# Substitutions in a nanobody designed against a Dreissena polymorpha NTR domain-containing protein

The target is an NTR domain-containing protein from Dreissena polymorpha: MNIANVLLALSAGFFWYGEACRCGIVEERDRYCRAEWAMIGNVVSSTVVGNERIYTVIVRLSLKGNTGYAPVQVYTPTEGSVCGVTLDVNKNYLLAGSYLEKRLHLGLCSIAREMTRKEVYIYSPPYC

The starting nanobody, numbered sequentially like the target: EVQLVESGGGLVQPGGSLRLSCAASGRTVSDLHPGWFRQAPGQEREFVALIFVVGNYIDYSDSAKGRFTISRDNAKNTVYLQMNSLKPEDTGVYFCAARGPDGRQSPYWGQGTQVTVSS

Predicted starting complex, target first:
């Protein structure tokens, strides 16, 4: 009875697992406006502690919320099912996310977009 | 409101030096993130140098690195661009720019000063 085994495999959540980390909010303006904090920053290092990846970020420009002015830590999960964010070291980014346990957090529907030197200076965030 | 006025441009021979000044008014330059951009004939405006006071960070374009120095004098409310070892490719209009600490506002721009490097 091979058809029953195939149907069980398909119904065992196979269709849902691969799509868990897709943000339904497509427009960057909408993601920005939902975010609790936003910055333009340079990622200088990363480390993993437990299930968390911790980026050290030099804040170039604080755009929204309280991001601080010194090097700051930005947290994201390492596990795929929790929708972490991967950033390259020595790159400038537009970052926008939420607070989790009073920490800067990047996850599902966050913004993590690489920026050129020109963009770092001239970027104007949208109105919300 | 912030106003920026550039000065110090002119004609200079290759290998020469110029010092551009950008006088700011309306706000203290210590509260701003100043920058310099340039526009050659037929080209888009391009990044030259900037200071982000957050993190005390200075950056230069590849063509400016090692030859140009951005600085500021808070007492005179003025931003400078020292340009050494000038080349014909440095010819263009140089614009002073500044951003406030609130990144939600667009940069302020000056009117520009002409720099011409030719024999």
């Amino acid at each position: 009875m091979n058809i029953a085994n195939v149907l069980l495999a398909l119904s065992a959540g196979f269709f849902w697992y691969g799509e868990a980390c897709r943000c339904g909010i497509v427009e960057e303006r909408d993601r920005y406006c939902r975010a609790e904090w936003a910055m333009i920053g340079n990622v200088v290092s990363s480390t993993v502690v437990g299930n968390e990846r911790i980026y050290t970020v030099i804040v170039r420009l604080s755009l929204k919320g309280n991001t601080g002015y010194a090097p700051v830590q930005v947290y994201t999960p390492t596990e795929g099912s929790v929708c972490g964010v991967t950033l390259d070291v020595n790159k400038n980014y537009l970052l926008a996310g939420s607070y989790l346990e009073k920490r800067l957090h990047l996850g599902l529907c966050s913004i993590a977009r690489e920026m050129t030197r020109k963009e770092v200076y001239i970027y104007s965030p949208p109105y919300c | 409101e912030v106003q920026l006025v550039e000065s110090g441009g002119g004609l200079v021979q290759p290998g020469g030096s110029l010092r551009l000044s950008c006088a700011a008014s309306g706000r203290t330059v210590s509260d701003l993130h100043p920058g310099w951009f340039r526009q050659a004939p037929g080209q888009e405006r391009e990044f030259v140098a900037l200071i982000f006071v957050v993190g005390n960070y200075i950056d230069y374009s590849d063509s400016a690195k090692g030859r140009f120095t951005i600085s500021r004098d808070n007492a005179k409310n003025t931003v400078y661009l020292q340009m050494n070892s000038l080349k014909p490719e440095d010819t263009g209009v140089y614009f002073c720019a500044a951003r406030g600490p609130d990144g939600r506002q667009s940069p302020y721009w000056g009117q520009g000063t002409q720099v011409t490097v030719s024999s």

All structures and binding outcomes here are computed predictions, with no experimental measurements behind them.

1. Q: Is the nanobody's His33Asp/Gly100Asp mutant predicted to bind the target worse than the starting sequence? A: Yes, worse. In the parent, His33 in CDR1 makes a backbone hydrogen bond to target Tyr121, and Gly100 in CDR3 grazes target Leu61. The mutant has no reliable binding pose. Negative charge near these largely nonpolar side chains may be costly, but this pair cannot show which aspartate matters.

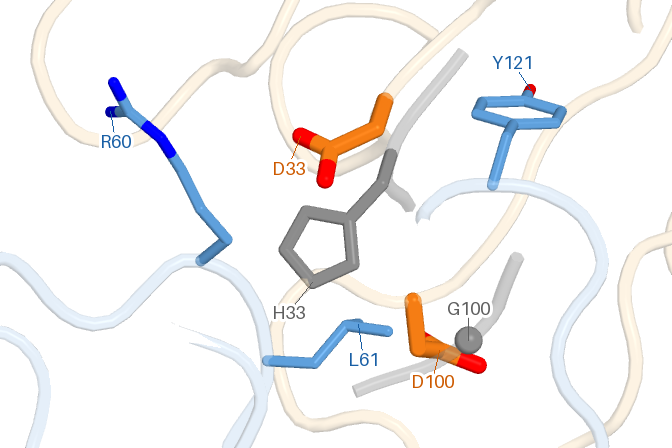
His33Asp and Gly100Asp near target Arg60, Leu61 and Tyr121, with old side chains in gray, new ones in orange and target residues in blue. Each close-up shows one of several predicted models, with close polar atoms joined by dashes; the text follows the consensus of the predictions, so the two can differ.

2. Q: Say we engineer Phe52Glu into the binder. Predicted gain, loss, or no real change in binding? A: Loss. The ring of Phe52, in CDR2, lies against target Arg60, Val120 and Tyr121, bridging a strand and a helix. Glutamate could in principle pair with that arginine, yet the model finds no convincing complex. The site probably needs a broad nonpolar surface more than a complementary charge.

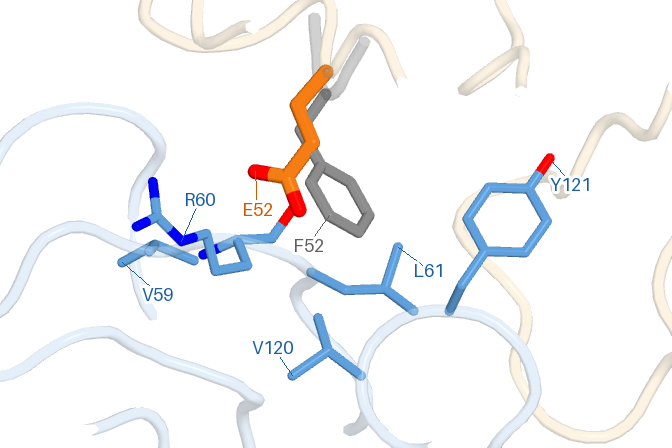
Phe52Glu, overlaid on the parent's pose, with target Arg60, Leu61, Val120 and Tyr121.

3. Q: Is predicted binding preserved in the Gly35Val mutant? A: No, it's reduced. Gly35 in CDR1 sits just within reach of target Tyr121, and with valine there the binding pose becomes uncertain. Glycine has no side chain, so a branched replacement may take up room that the tyrosine needs.

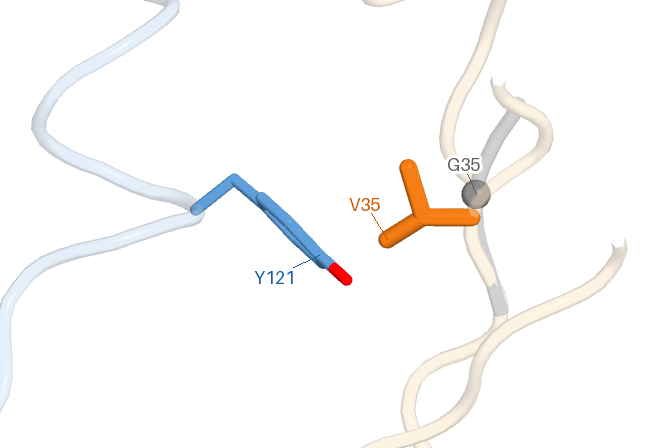
Gly35Val beside target Tyr121.

4. Q: Is the Gly103Asp/Pro107Arg mutant expected to bind worse? A: Yes, worse. Both positions are in CDR3, where Gly103 skims target Leu61, Ser62, Leu63 and Pro125, and Pro107 rests against target Tyr121. No dependable pose emerges for the mutant. Either new charge could be a poor match for these mostly nonpolar surroundings.

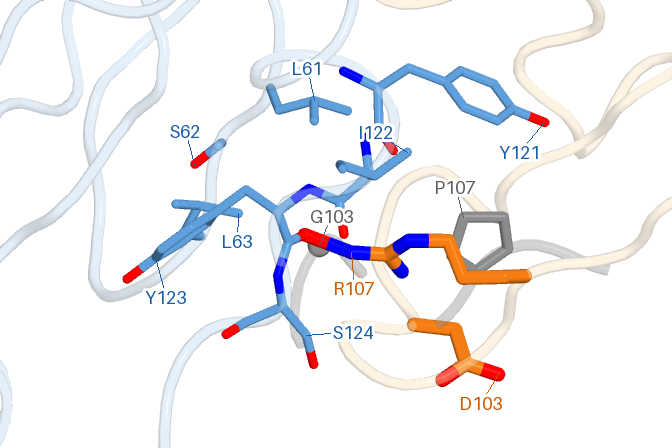
Gly103Asp and Pro107Arg with target Leu61, Ser62, Leu63 and Tyr121 through Ser124.

5. Q: Suppose we introduce Thr28Pro and Pro107Val. Does the model give a gain, a loss, or no real change? A: Gain. Position 28 in CDR1 makes no lasting contact with the target before or after, while Val107 takes over proline's packing against target Tyr121. A compact hydrophobic side chain plausibly suits that ring, and Pro28 might stiffen its loop, but the contacts do not reveal which helps. This mutant becomes the parent sequence.

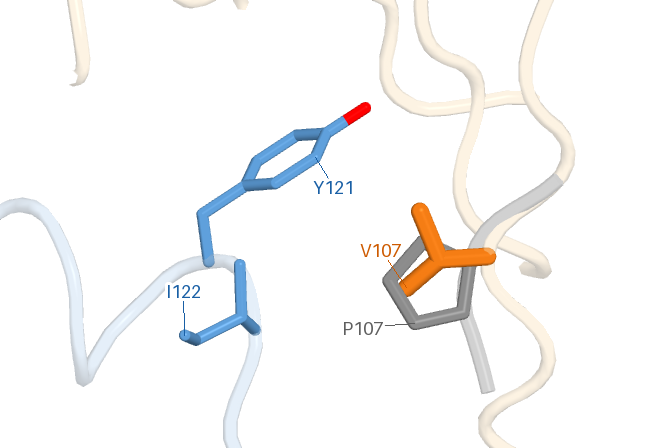
Pro107Val next to target Tyr121 and Ile122.

6. Q: Does predicted binding hold up in the Arg99Glu/Val107Glu mutant? A: No, it's greatly reduced. Arg99 in CDR3 lies against target Leu61 and Tyr121 and hydrogen bonds to the backbone of target Tyr121 and Tyr123. Val107 also touches that Tyr121 ring. The mutant has no credible pose. Glutamate's side chain cannot donate hydrogen bonds as arginine's does, and it is a poor stand-in for valine, so both substitutions are suspect.

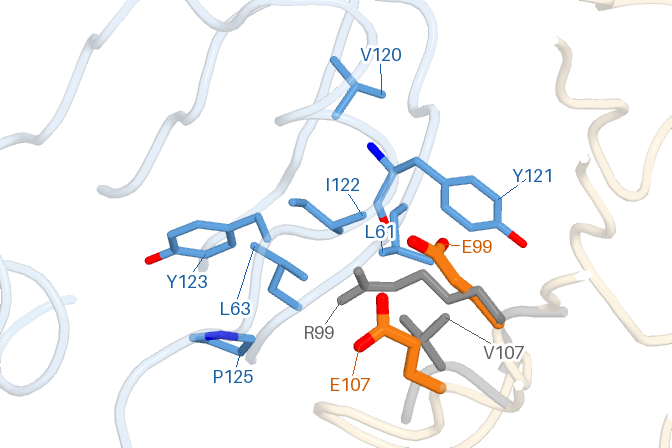
Arg99Glu and Val107Glu, overlaid on the parent's pose, with target Leu61, Tyr121, Ile122 and Tyr123.

7. Q: Is the Pro34Val/Asp102Asn mutant predicted to bind worse? A: Yes, far worse. Pro34 in CDR1 only brushes target Tyr121, and Asp102 in CDR3 only brushes target Ser62, yet the model can no longer place the binder with confidence. Such light contacts do not explain the drop. A change in the shape of either loop is possible.

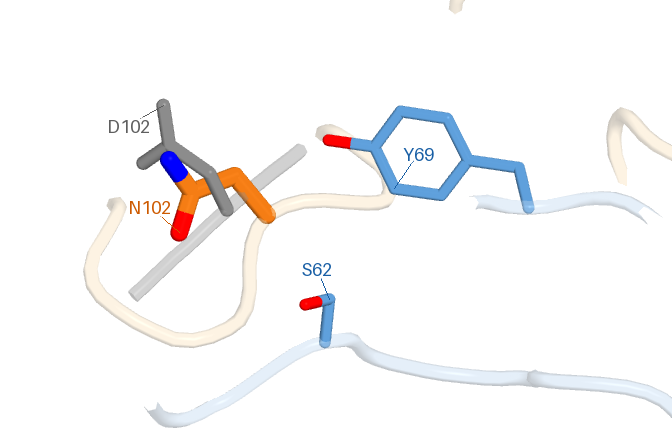
Asp102Asn near target Ser62 and Tyr69.

8. Q: Say we put Gly55Thr into the binder. Predicted gain, loss, or no real change? A: Gain. Gly55 in CDR2 has no consistent contact with the target, whereas threonine packs against target Tyr69, a loop residue already touched by the binder's Val54. The small added side chain probably helps by covering more of that ring. Thr55 joins the parent sequence.

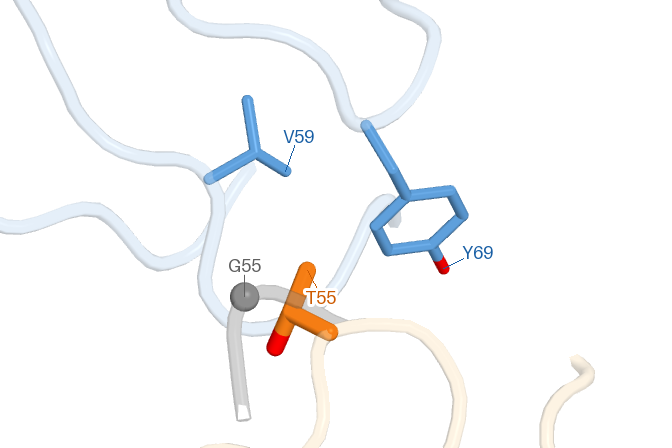
Gly55Thr with target Val59 and Tyr69.

9. Q: Is modelled binding preserved in the His33Asn/Pro101Asn mutant? A: Preserved and improved. Asn33 keeps histidine's backbone hydrogen bond to target Tyr121. In CDR3, Pro101 only grazes target Leu61 and Tyr69, while Asn101 makes a backbone hydrogen bond to that Tyr69. The binder's Phe52 also gains packing against target Leu61. The new bond is a plausible contributor, though neither substitution is tested alone. Both are carried forward.

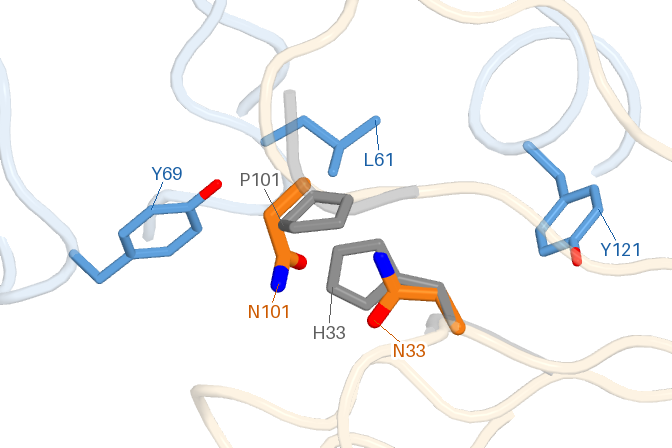
His33Asn and Pro101Asn with target Leu61, Tyr69 and Tyr121.

10. Q: Is the Phe52Asp mutant expected to bind worse than the current parent sequence? A: Yes, far worse. Phe52 now touches target Arg60, Leu61, Val120 and Tyr121, and aspartate leaves the complex without a trustworthy pose. As with glutamate, the likely problem is trading a large hydrophobic ring for a charge that prefers water.

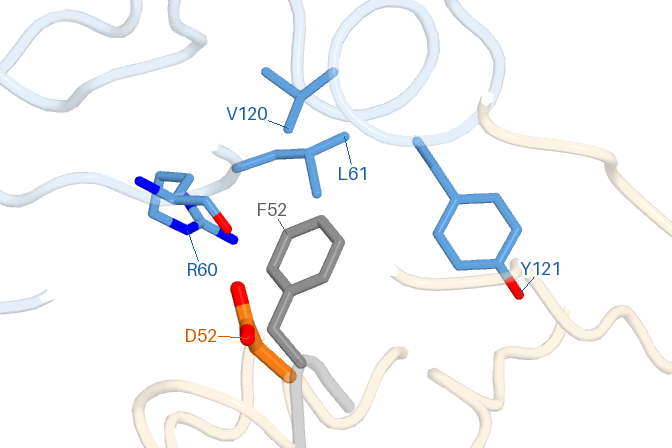
Phe52Asp among target Arg60, Leu61, Val120 and Tyr121.

11. Q: Suppose we make Phe52Trp and Val54Trp together. Predicted gain, loss, or no real change? A: Loss. Trp52 reaches the same four target residues as phenylalanine, but Trp54 gives up valine's contact with target Tyr69. The binder's Thr55 loses that tyrosine too, although Asn101 now packs against it, and the salt bridge from binder Asp62 to target Arg117 disappears. The extra bulk may shift CDR2 and the fit around it, with either tryptophan potentially responsible.

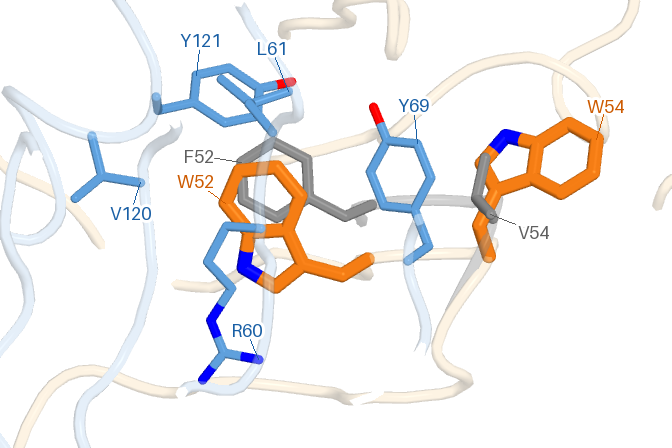
Phe52Trp and Val54Trp with target Arg60, Leu61, Tyr69, Val120 and Tyr121.

12. Q: Is predicted binding retained in the Arg99Met/Val107Tyr mutant? A: No, it's sharply reduced. No well-defined pose remains. Methionine can mimic arginine's greasy stem but not its side-chain hydrogen bonds to the backbone of target Tyr121 and Tyr123. Tyrosine may also be too large for the spot where Val107 now meets target Tyr121 and Ile122. The two effects cannot be separated here.

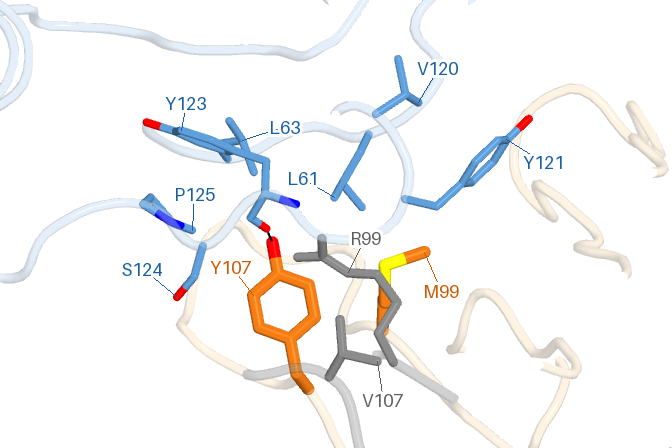
Arg99Met and Val107Tyr with target Leu61, Tyr121, Tyr123 and Ser124.

13. Q: Is the Gly100Asp single mutant predicted to bind worse? A: No, about equally. Glycine's faint contact with target Leu61 goes, and aspartate finds no regular partner. This points toward His33Asp as the trouble in the first mutant, although the parent sequence has changed since then. Gly100 stays.

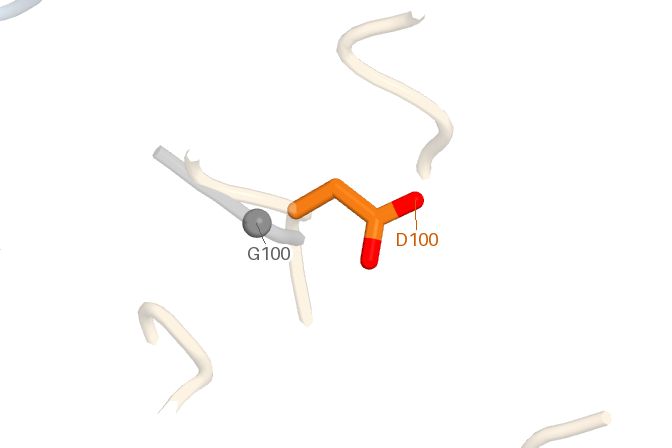
Gly100Asp, with no target residue close enough to be drawn.

14. Q: Say we engineer in Pro34Met. Gain, loss, or no real change in computed binding? A: A large loss. Methionine, like proline, only brushes target Tyr121, but contacts shift around it. The binder loses Gly35's backbone hydrogen bond to target Tyr121, Phe37's packing on target Ile122 and Phe52's on target Leu61. New contacts from binder Thr55, Arg99 and Arg104, to target Arg60, Ile122 and Pro125 respectively, evidently do not compensate. Proline may hold this stretch of backbone in shape, which would also fit the earlier Pro34Val pair.

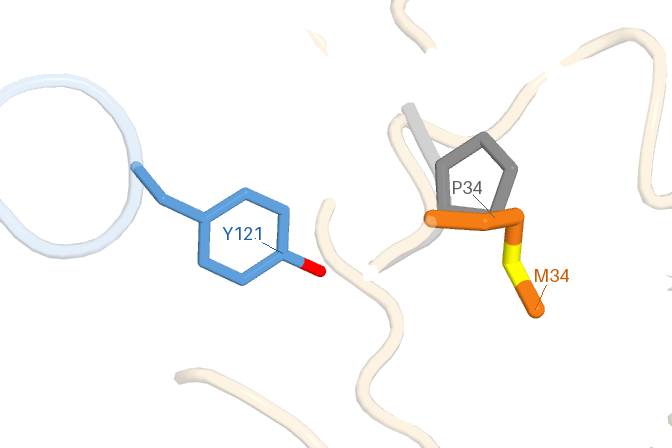
Pro34Met beside target Tyr121.

15. Q: Does predicted binding survive in the Phe52Asp/Tyr57Asn mutant? A: No, it's greatly reduced. This removes two CDR2 rings that lie against target Arg60, and the model cannot settle on a pose. Phe52Asp is already very damaging alone, so the result says little about Asn57.

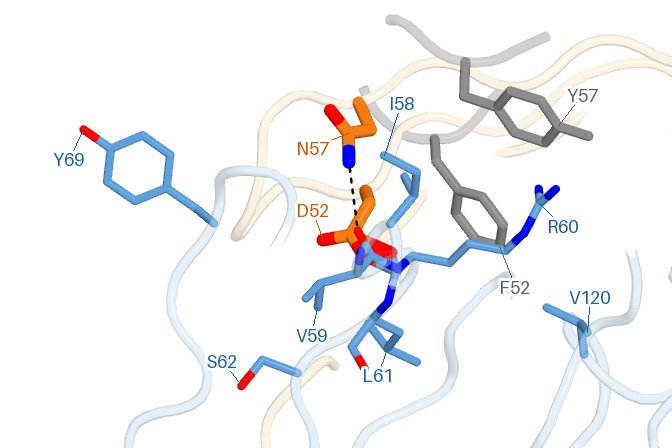
Phe52Asp and Tyr57Asn with target Val59, Arg60, Leu61 and Val120.

16. Q: Is the Leu50Ser/Tyr57Trp mutant expected to bind worse? A: No, better. In CDR2, the smaller Ser50 still touches target Tyr121, while Trp57 keeps tyrosine's packing on target Arg60 and also reaches target Val120. Some packing is lost: binder Phe37 with target Ile122, Phe52 with target Arg60, and Arg99 with target Leu61. The wider ring may bridge strand and helix better, or serine may ease crowding. Both substitutions are kept.

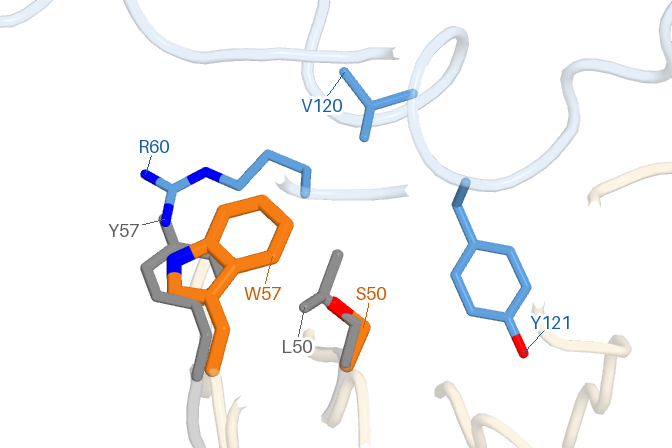
Leu50Ser and Tyr57Trp with target Arg60, Val120 and Tyr121.

The best design carries Thr28Pro, His33Asn, Leu50Ser, Gly55Thr, Tyr57Trp, Pro101Asn and Pro107Val. It has a confidently modelled interface and is predicted to bind far better than the starting nanobody.

Its sequence is: EVQLVESGGGLVQPGGSLRLSCAASGRPVSDLNPGWFRQAPGQEREFVASIFVVTNWIDYSDSAKGRFTISRDNAKNTVYLQMNSLKPEDTGVYFCAARGNDGRQSVYWGQGTQVTVSS

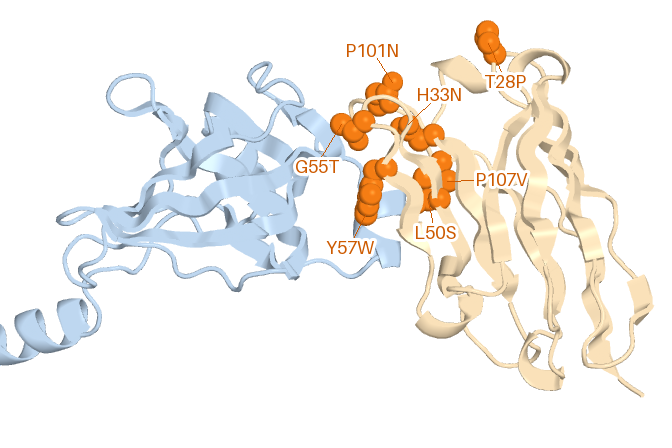
The final complex, with the target in pale blue, the binder in pale orange and side chains that differ from the start as orange spheres.

So what does this target want? The predictions favor a binder that surrounds target Tyr121. Binder residues Asn33, Gly35, Ala97 and Ala98 make backbone hydrogen bonds with it, while Phe37, Ser50, Phe52 and Val107 pack against it. The favored choices are glycine at 35, proline at 34, phenylalanine at 52 and a compact hydrophobic residue at 107. Arginine at 99 bonds to the target backbone and looks worth keeping, though it is only ever replaced alongside position 107.

Around that core, the predictions favor a large aromatic at binder position 57 against target Arg60 and Val120, and modest side chains at 54 and 55 against target Tyr69. Binder Asp59 and Asp62 form salt bridges with target Arg117, and framework residues Arg45, Phe47 and Tyr60 add contacts to target Arg117 or Lys118, although none of these five is varied.

The clearest things to avoid are an acid at binder position 52, valine at 35 and methionine at 34. Aspartate at 33, charged or bulky residues at 107, and tryptophans at both 52 and 54 also look unfavorable in the models, but that evidence comes only from paired substitutions.